# An antibody Fv against cytochrome c oxidase subunit VIb

An aspartate stands out on this face of subunit VIb from Dimargaritaceae, an acidic side chain set in a helix among tryptophan, tyrosine and lysine neighbours.

Target: MASNASTEAFPKALNRAERKVCWKARDDLFACLDTQQKPTDDLHHVPAGCAQVYKVYESQCPPAWTDYFIKRRALEIKKAKQLEMMKRLPGNES

Starting Fv: VH: EVQLVESGGGLVQPGGSLRLSCAASGFTISSYNMSWVRQAPGKGLEWVATIRKVFGTTYYLDSVKGRFTISRDSSKNTLYLQMNSLRAEDTAVYYCAPLGIDDFGYWGQGTLVTVSS VL: DIQMTQSPSSLSASVGDRVTITCKASQNVYPFLAWYQQKPGKAPKTLIYLASNLQTGVPSRFSGSGSGTDFTLTISSLQPEDFATYFCLQIYTKQITFGQGTKVEIK

Predicted structure:
Amino acid sequence: MASNASTEAFPKALNRAERKVCWKARDDLFACLDTQQKPTDDLHHVPAGCAQVYKVYESQCPPAWTDYFIKRRALEIKKAKQLEMMKRLPGNES
Amino acid sequence: EVQLVESGGGLVQPGGSLRLSCAASGFTISSYNMSWVRQAPGKGLEWVATIRKVFGTTYYLDSVKGRFTISRDSSKNTLYLQMNSLRAEDTAVYYCAPLGIDDFGYWGQGTLVTVSS
Amino acid sequence: DIQMTQSPSSLSASVGDRVTITCKASQNVYPFLAWYQQKPGKAPKTLIYLASNLQTGVPSRFSGSGSGTDFTLTISSLQPEDFATYFCLQIYTKQITFGQGTKVEIK
């Protein structure tokens, strides 16, 4: 439908429905990765049990977003590990 | 200490083939989206092909699709571009680079491909 | 394809001048845009990634900004070593595209 595109700052590659599909595929991938026994920030490896979910994710999202969401998850995991380490430092419970 | 070294360029006749190599050191190429970018003499930059990290999904510039093949060999930490059915308009310096959100600013020095009778 | 249009095509400026280069995308690519510098006879190098982030080792006089389709590279105080051609690049889509370049000449 002819919308007034000059007033919107959103990307044209994905509409609202397509964004929901991409986000669902992202969430499914991350749920799969969370079930692995060792959470990883390894950007070049996807466990075999999550390979199909990753392929769907890669197909449903713009390439930049697929990389961005994974990078952001890795940073959040790293940040959570650092916070956990700080709670365990000597004198933490004093 | 990151280094990318392209090789395999040269003079070739129209319809010929060349295989370019890009040897990487200081990082693992399969951990990044790796691309070939070309620059015709006196012209701007043109993206040619990408091989994505993880499963190696490939994308190509439309004008090279079906003629060029990007690949990598993780054991040699080397990126390749197989160029078939070369045309005069493929004449350029070819660079390899990790283009993506994880771009750390290192390109190779380039290798010249000249397609001429 | 997303078309990237840079302006100006070239400019001349004096040392110490503030220089602004713009890049317009035919579609919203924010923030998936980078700026590259290329000196004659050399490979390009990254200045700015993800629209506004300064690459390691790049002087702080370089900055990037923008949103939607309109992006700007700014050199706050031009130095003699900044003589180069500058390119923008979008990496949002499968078909990666560069702007045509802006040549900066030092007076």

All structures and changes in binding described here were computed, not measured. HC and LC denote the Fv's heavy and light chains, each numbered sequentially. Every trial was built on, and compared with, the best design so far, the incumbent.

## The heavy-chain loops around target D67

The first trial paired HC R52->Y in CDR-H2 with LC Q27->E in CDR-L1, and predicted binding got far worse. The arginine had formed salt bridges with target E58 and D67, hydrogen-bonded to T66 and lain against P63, while the glutamine had rested on target K12. The variant could not be placed reliably. Losing a cation between acids was a plausible cause, but neither substitution was tested alone.

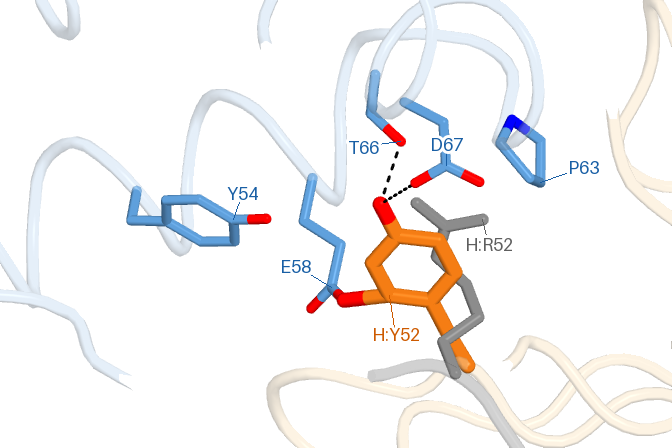
HC R52->Y near target Y54, E58, P63, T66 and D67, with the old side chain gray, the new one orange and target residues blue. Only one of the repeated predictions is pictured each time, with dashes for its possible hydrogen bonds; the text follows the consensus of the predictions, so the two can differ.

Under HC K53->R in CDR-H2 together with HC I101->N in CDR-H3, the modelled interface became far weaker. The lysine had only grazed target L43 and D67, whereas the isoleucine had packed against target D67, Y68 and K71. Asparagine would offer that patch less nonpolar surface, though with paired changes and no dependable pose, the cause stayed open.

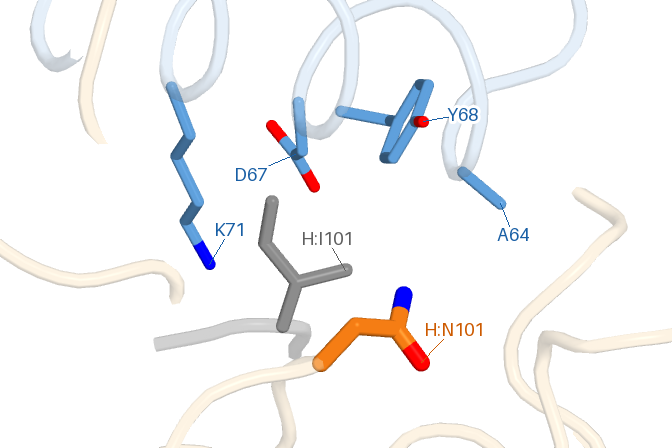
HC I101->N beside target A64, D67, Y68 and K71.

Introduced into CDR-H1, HC N33->D compromised predicted affinity. An amide that had hydrogen-bonded to target D67 became a carboxylate close to it, and the like charges presumably repelled.

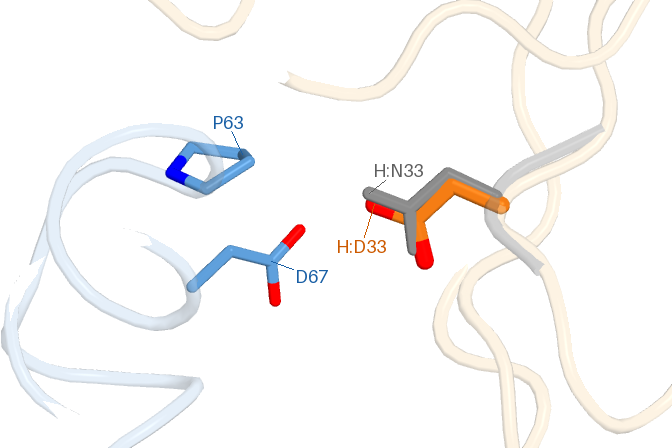
HC N33->D near target P63 and D67, with the old binder laid onto the new pose.

The computed binding verdict on HC N33->T was also a decline. The shorter threonine scarcely reached target D67, and the pose shifted. LC T93 picked up target P11, apparently too little to repay the lost hydrogen bond.

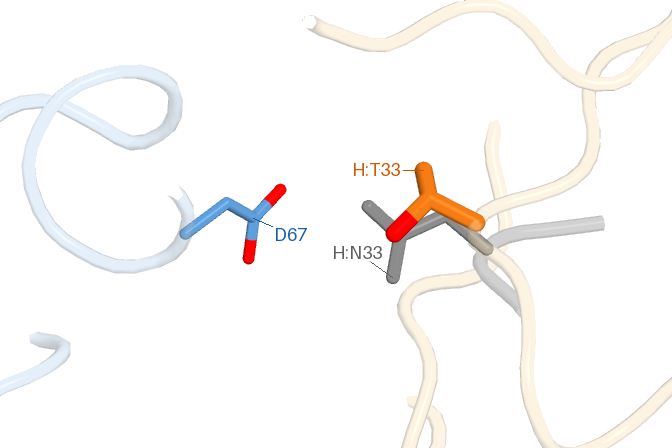
HC N33->T next to target D67.

## Along CDR-H2

When it came to HC F55->W, predicted binding fell sharply. Phenylalanine had nestled against target V46, A51, Y54 and K55, a largely nonpolar patch where a loop meets a helix. The larger indole may not have fitted, although no trustworthy pose emerged to show it.

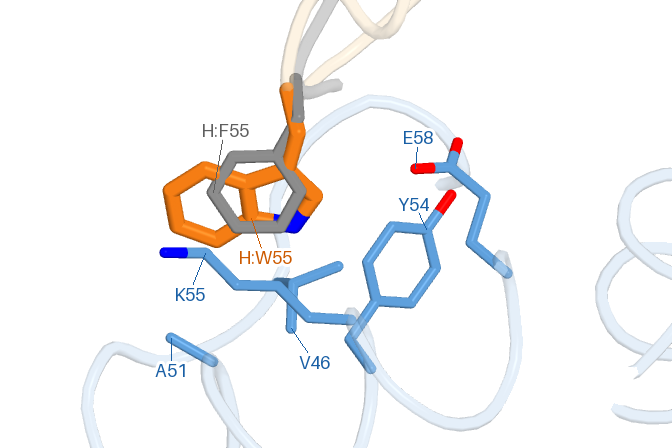
HC F55->W among target V46, A51, Y54, K55 and E58.

Under HC Y59->F, the modelled interface became much weaker, and the binding geometry was uncertain. Tyrosine had leaned on target P63, as phenylalanine should also be able to do. The contacts did not explain why removing the hydroxyl cost so much.

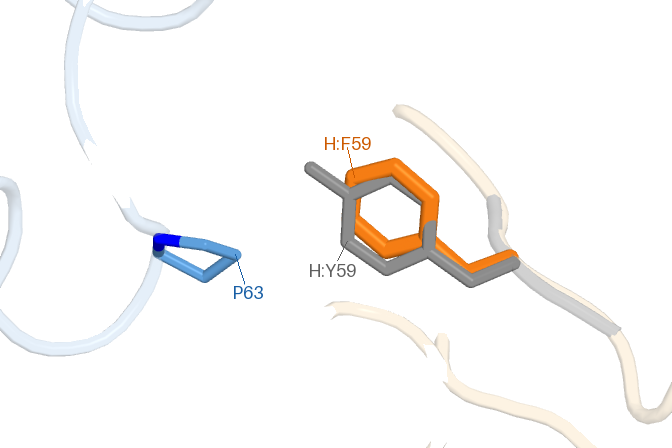
HC Y59->F beside target P63, with the variant laid onto the earlier pose.

Introduced alone, HC K53->S severely compromised predicted affinity and left no convincing pose. Lysine's brush with target L43 and D67 hardly accounted for that. Its charge near the aspartate may have mattered, though the earlier variant carrying arginine had also fared badly, alongside another substitution.

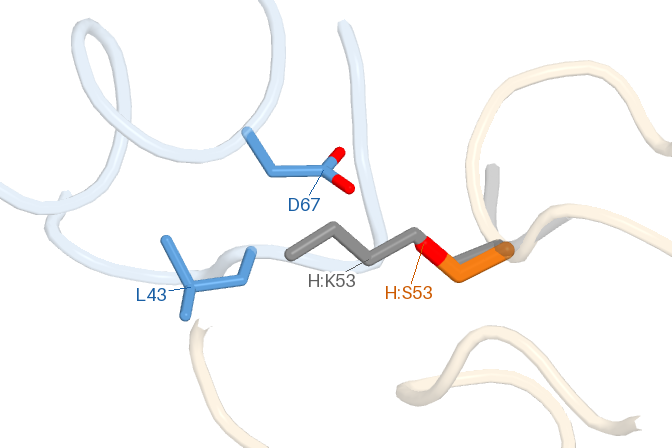
HC K53->S near target L43 and D67, with the variant laid onto the earlier pose.

For HC F55->P, the computed verdict was worsened binding. Proline removed the ring that had covered target V46, A51, Y54 and K55, and may have distorted the loop by constraining its backbone. The pose was too uncertain to tell.

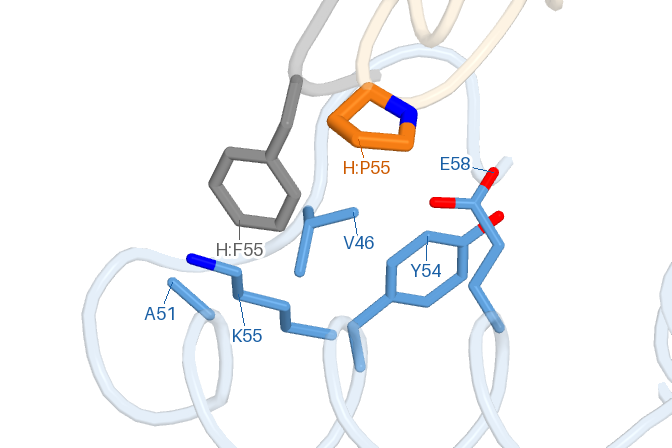
HC F55->P facing target V46, A51, Y54, K55 and E58.

## CDR-L3 and the target's prolines

With LC Y92->L, predicted binding got better, and this design became the incumbent. Tyrosine had packed against target A13, P62 and W65. Leucine kept P62 and gained a backbone-to-backbone hydrogen bond with target A64, while LC T93 and LC K94 reached target P11 and A9, respectively. The smaller side chain probably let the loop settle closer.

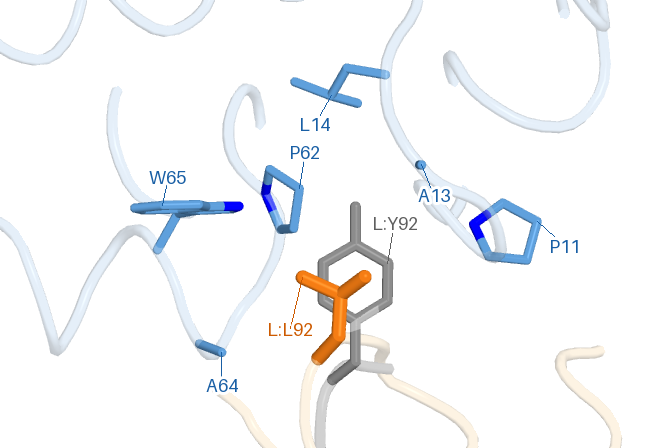
LC Y92->L amid target P11, A13, L14, P62, A64 and W65.

## CDR-H1 and CDR-H2, from the aspartate to the histidines

Under HC N33->K, the modelled interface became weaker. The hydrogen bond to target D67 turned into a salt bridge and HC R52 gained packing on target E58, while LC K94 lost target A9. Charge complementarity was not enough, perhaps because a long cation was hard to accommodate where HC R52 already served D67.

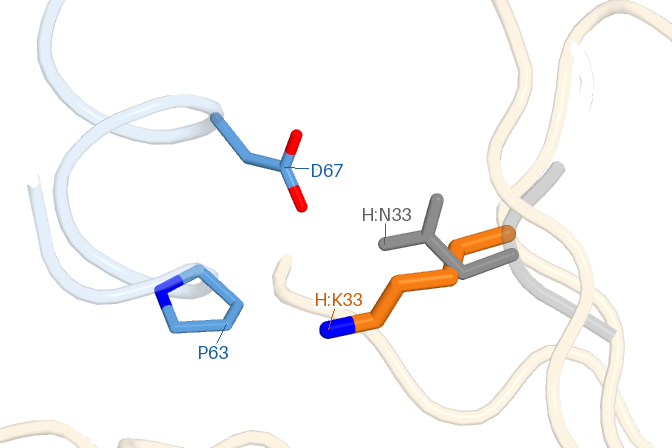
HC N33->K near target P63 and D67.

Introduced into CDR-H2, HC F55->V left predicted affinity about the same, and the incumbent stood. Valine held only target Y54, giving up V46, A51 and K55, and LC K94 again lost target A9. The ring's broad packing thus seemed dispensable, suggesting that tryptophan and proline had suffered from bulk and backbone strain instead.

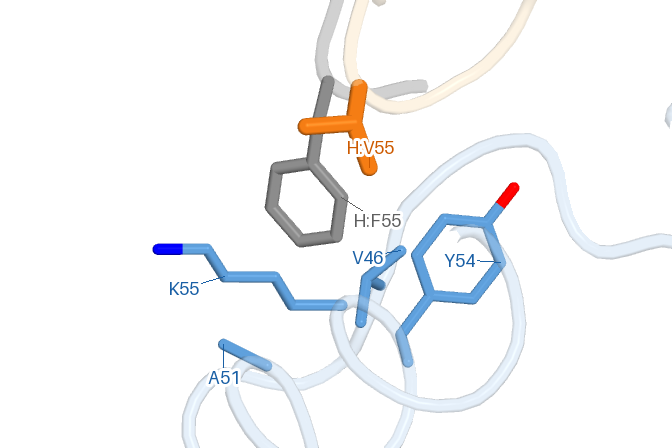
HC F55->V facing target V46, A51, Y54 and K55.

The computed verdict on neighbouring HC V54->I was improved binding, and it was carried forward. Valine had touched target V46 and Y54, whereas isoleucine lay against H44 and V46. HC S31 traded its previous hydrogen bond to target H44 for one involving backbone, while HC T57 and LC Q27 lost packing on target E58 and K12, respectively. The extra carbon seemingly fitted the histidine-bearing loop well enough to outweigh those losses.

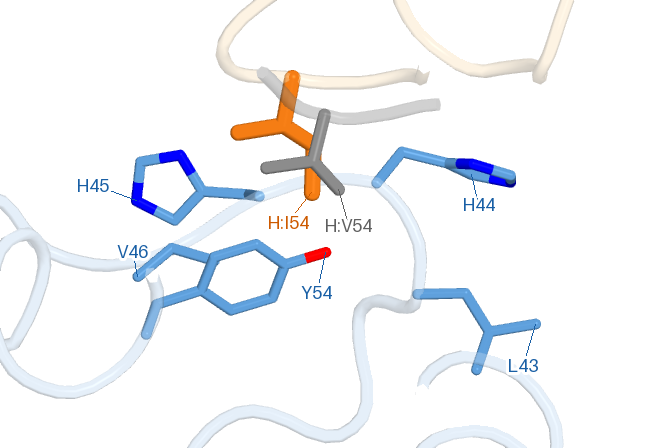
HC V54->I beside target L43, H44, H45, V46 and Y54.

When it came to HC S31->E in CDR-H1, predicted binding stayed about where it was, and serine was retained. Both residues packed on target H44 and made the backbone hydrogen bond with it. The added carboxylate found no new partner.

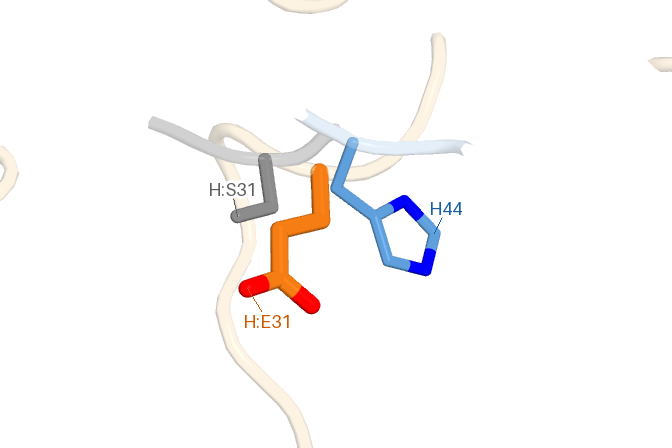
HC S31->E next to target H44.

## CDR-L3 and CDR-H1

Under LC L92->I, the modelled interface became weaker. In the incumbent, leucine lay against target P11 and kept its backbone bond with A64. Isoleucine packed on target A64 and W65 instead and, like the original tyrosine, lacked that bond. Branching next to the backbone may have hindered the close approach.

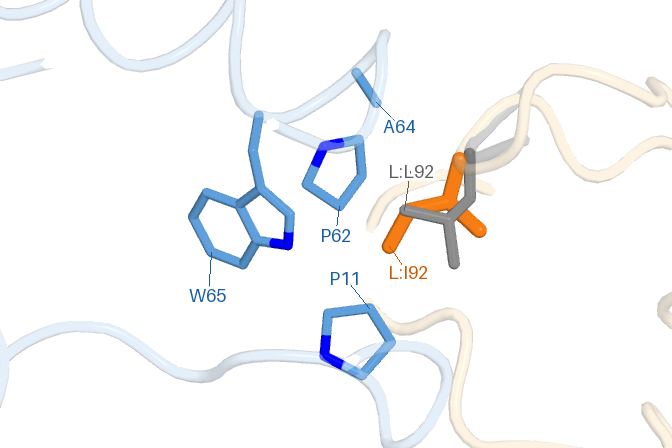
LC L92->I among target P11, P62, A64 and W65.

Introduced together, HC S31->Y and LC I96->M improved predicted affinity, and both entered the incumbent. Tyrosine gave up the backbone hydrogen bond to target H44 but spread across H44 and H45, as suits an aromatic ring beside histidines. Neither residue at LC position 96, in CDR-L3, touched the target consistently. Tyrosine offered the more visible explanation, but an indirect effect of methionine could not be excluded.

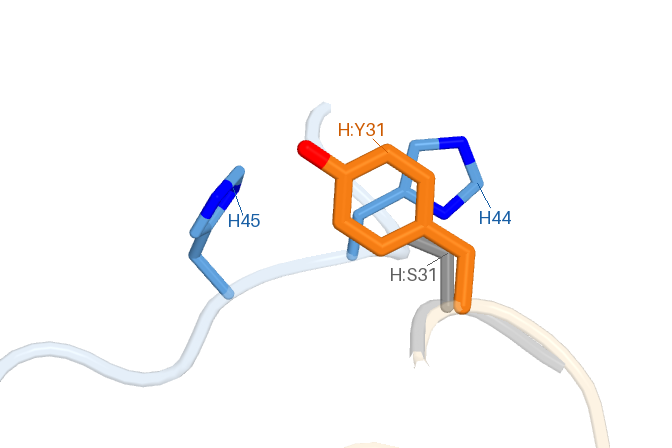
HC S31->Y beside target H44 and H45.

For HC N33->Y, the computed verdict was far worse binding. Instead of hydrogen-bonding to target D67, tyrosine pressed against it and bonded to the backbone of target P63. HC R52 lost its salt bridge with D67, and HC D102 came close to that like charge. The ring appeared to have disrupted the polar network around the aspartate.

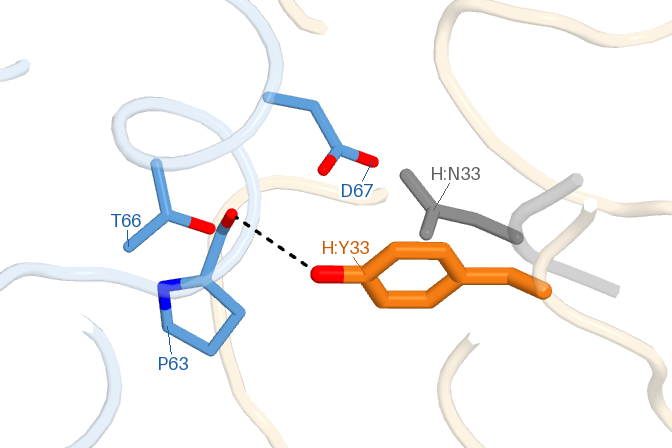
HC N33->Y near target P63, T66 and D67.

## The assembled interface

The best design carried HC S31->Y, HC V54->I, LC Y92->L and LC I96->M. It was predicted to bind far better than the starting Fv, with a confidently modelled interface.

Its sequence: VH: EVQLVESGGGLVQPGGSLRLSCAASGFTISYYNMSWVRQAPGKGLEWVATIRKIFGTTYYLDSVKGRFTISRDSSKNTLYLQMNSLRAEDTAVYYCAPLGIDDFGYWGQGTLVTVSS VL: DIQMTQSPSSLSASVGDRVTITCKASQNVYPFLAWYQQKPGKAPKTLIYLASNLQTGVPSRFSGSGSGTDFTLTISSLQPEDFATYFCLQILTKQMTFGQGTKVEIK

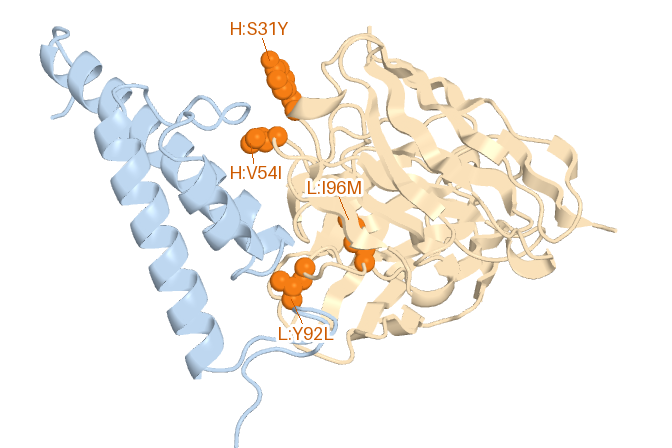
The final complex, with the target pale blue, the binder pale orange and side chains that differ from the start as orange spheres.

At target D67, the predictions favored a compact neutral hydrogen-bond donor, HC N33, supported by cations. In the best design HC R52 bridged target E58 and D67, and HC K53 also paired with D67. Nearby, HC I101 and LC F32 covered target Y68, and HC D102 paired with target K71.

Around target H44, H45, V46 and Y54, they favored nonpolar packing: isoleucine at HC 54, phenylalanine or valine at HC 55, and tyrosine at HC 31, though only tested alongside LC M96. By the target's prolines, they favored tyrosine at HC 59 and leucine at LC 92, whose backbone met target A64.

They disfavored acidic, shorter, long cationic or aromatic replacements for HC N33, tryptophan or proline at HC 55, and isoleucine at LC 92. They also argued against stripping HC K53 or HC Y59 of its polar tip, however modest its starting contacts looked.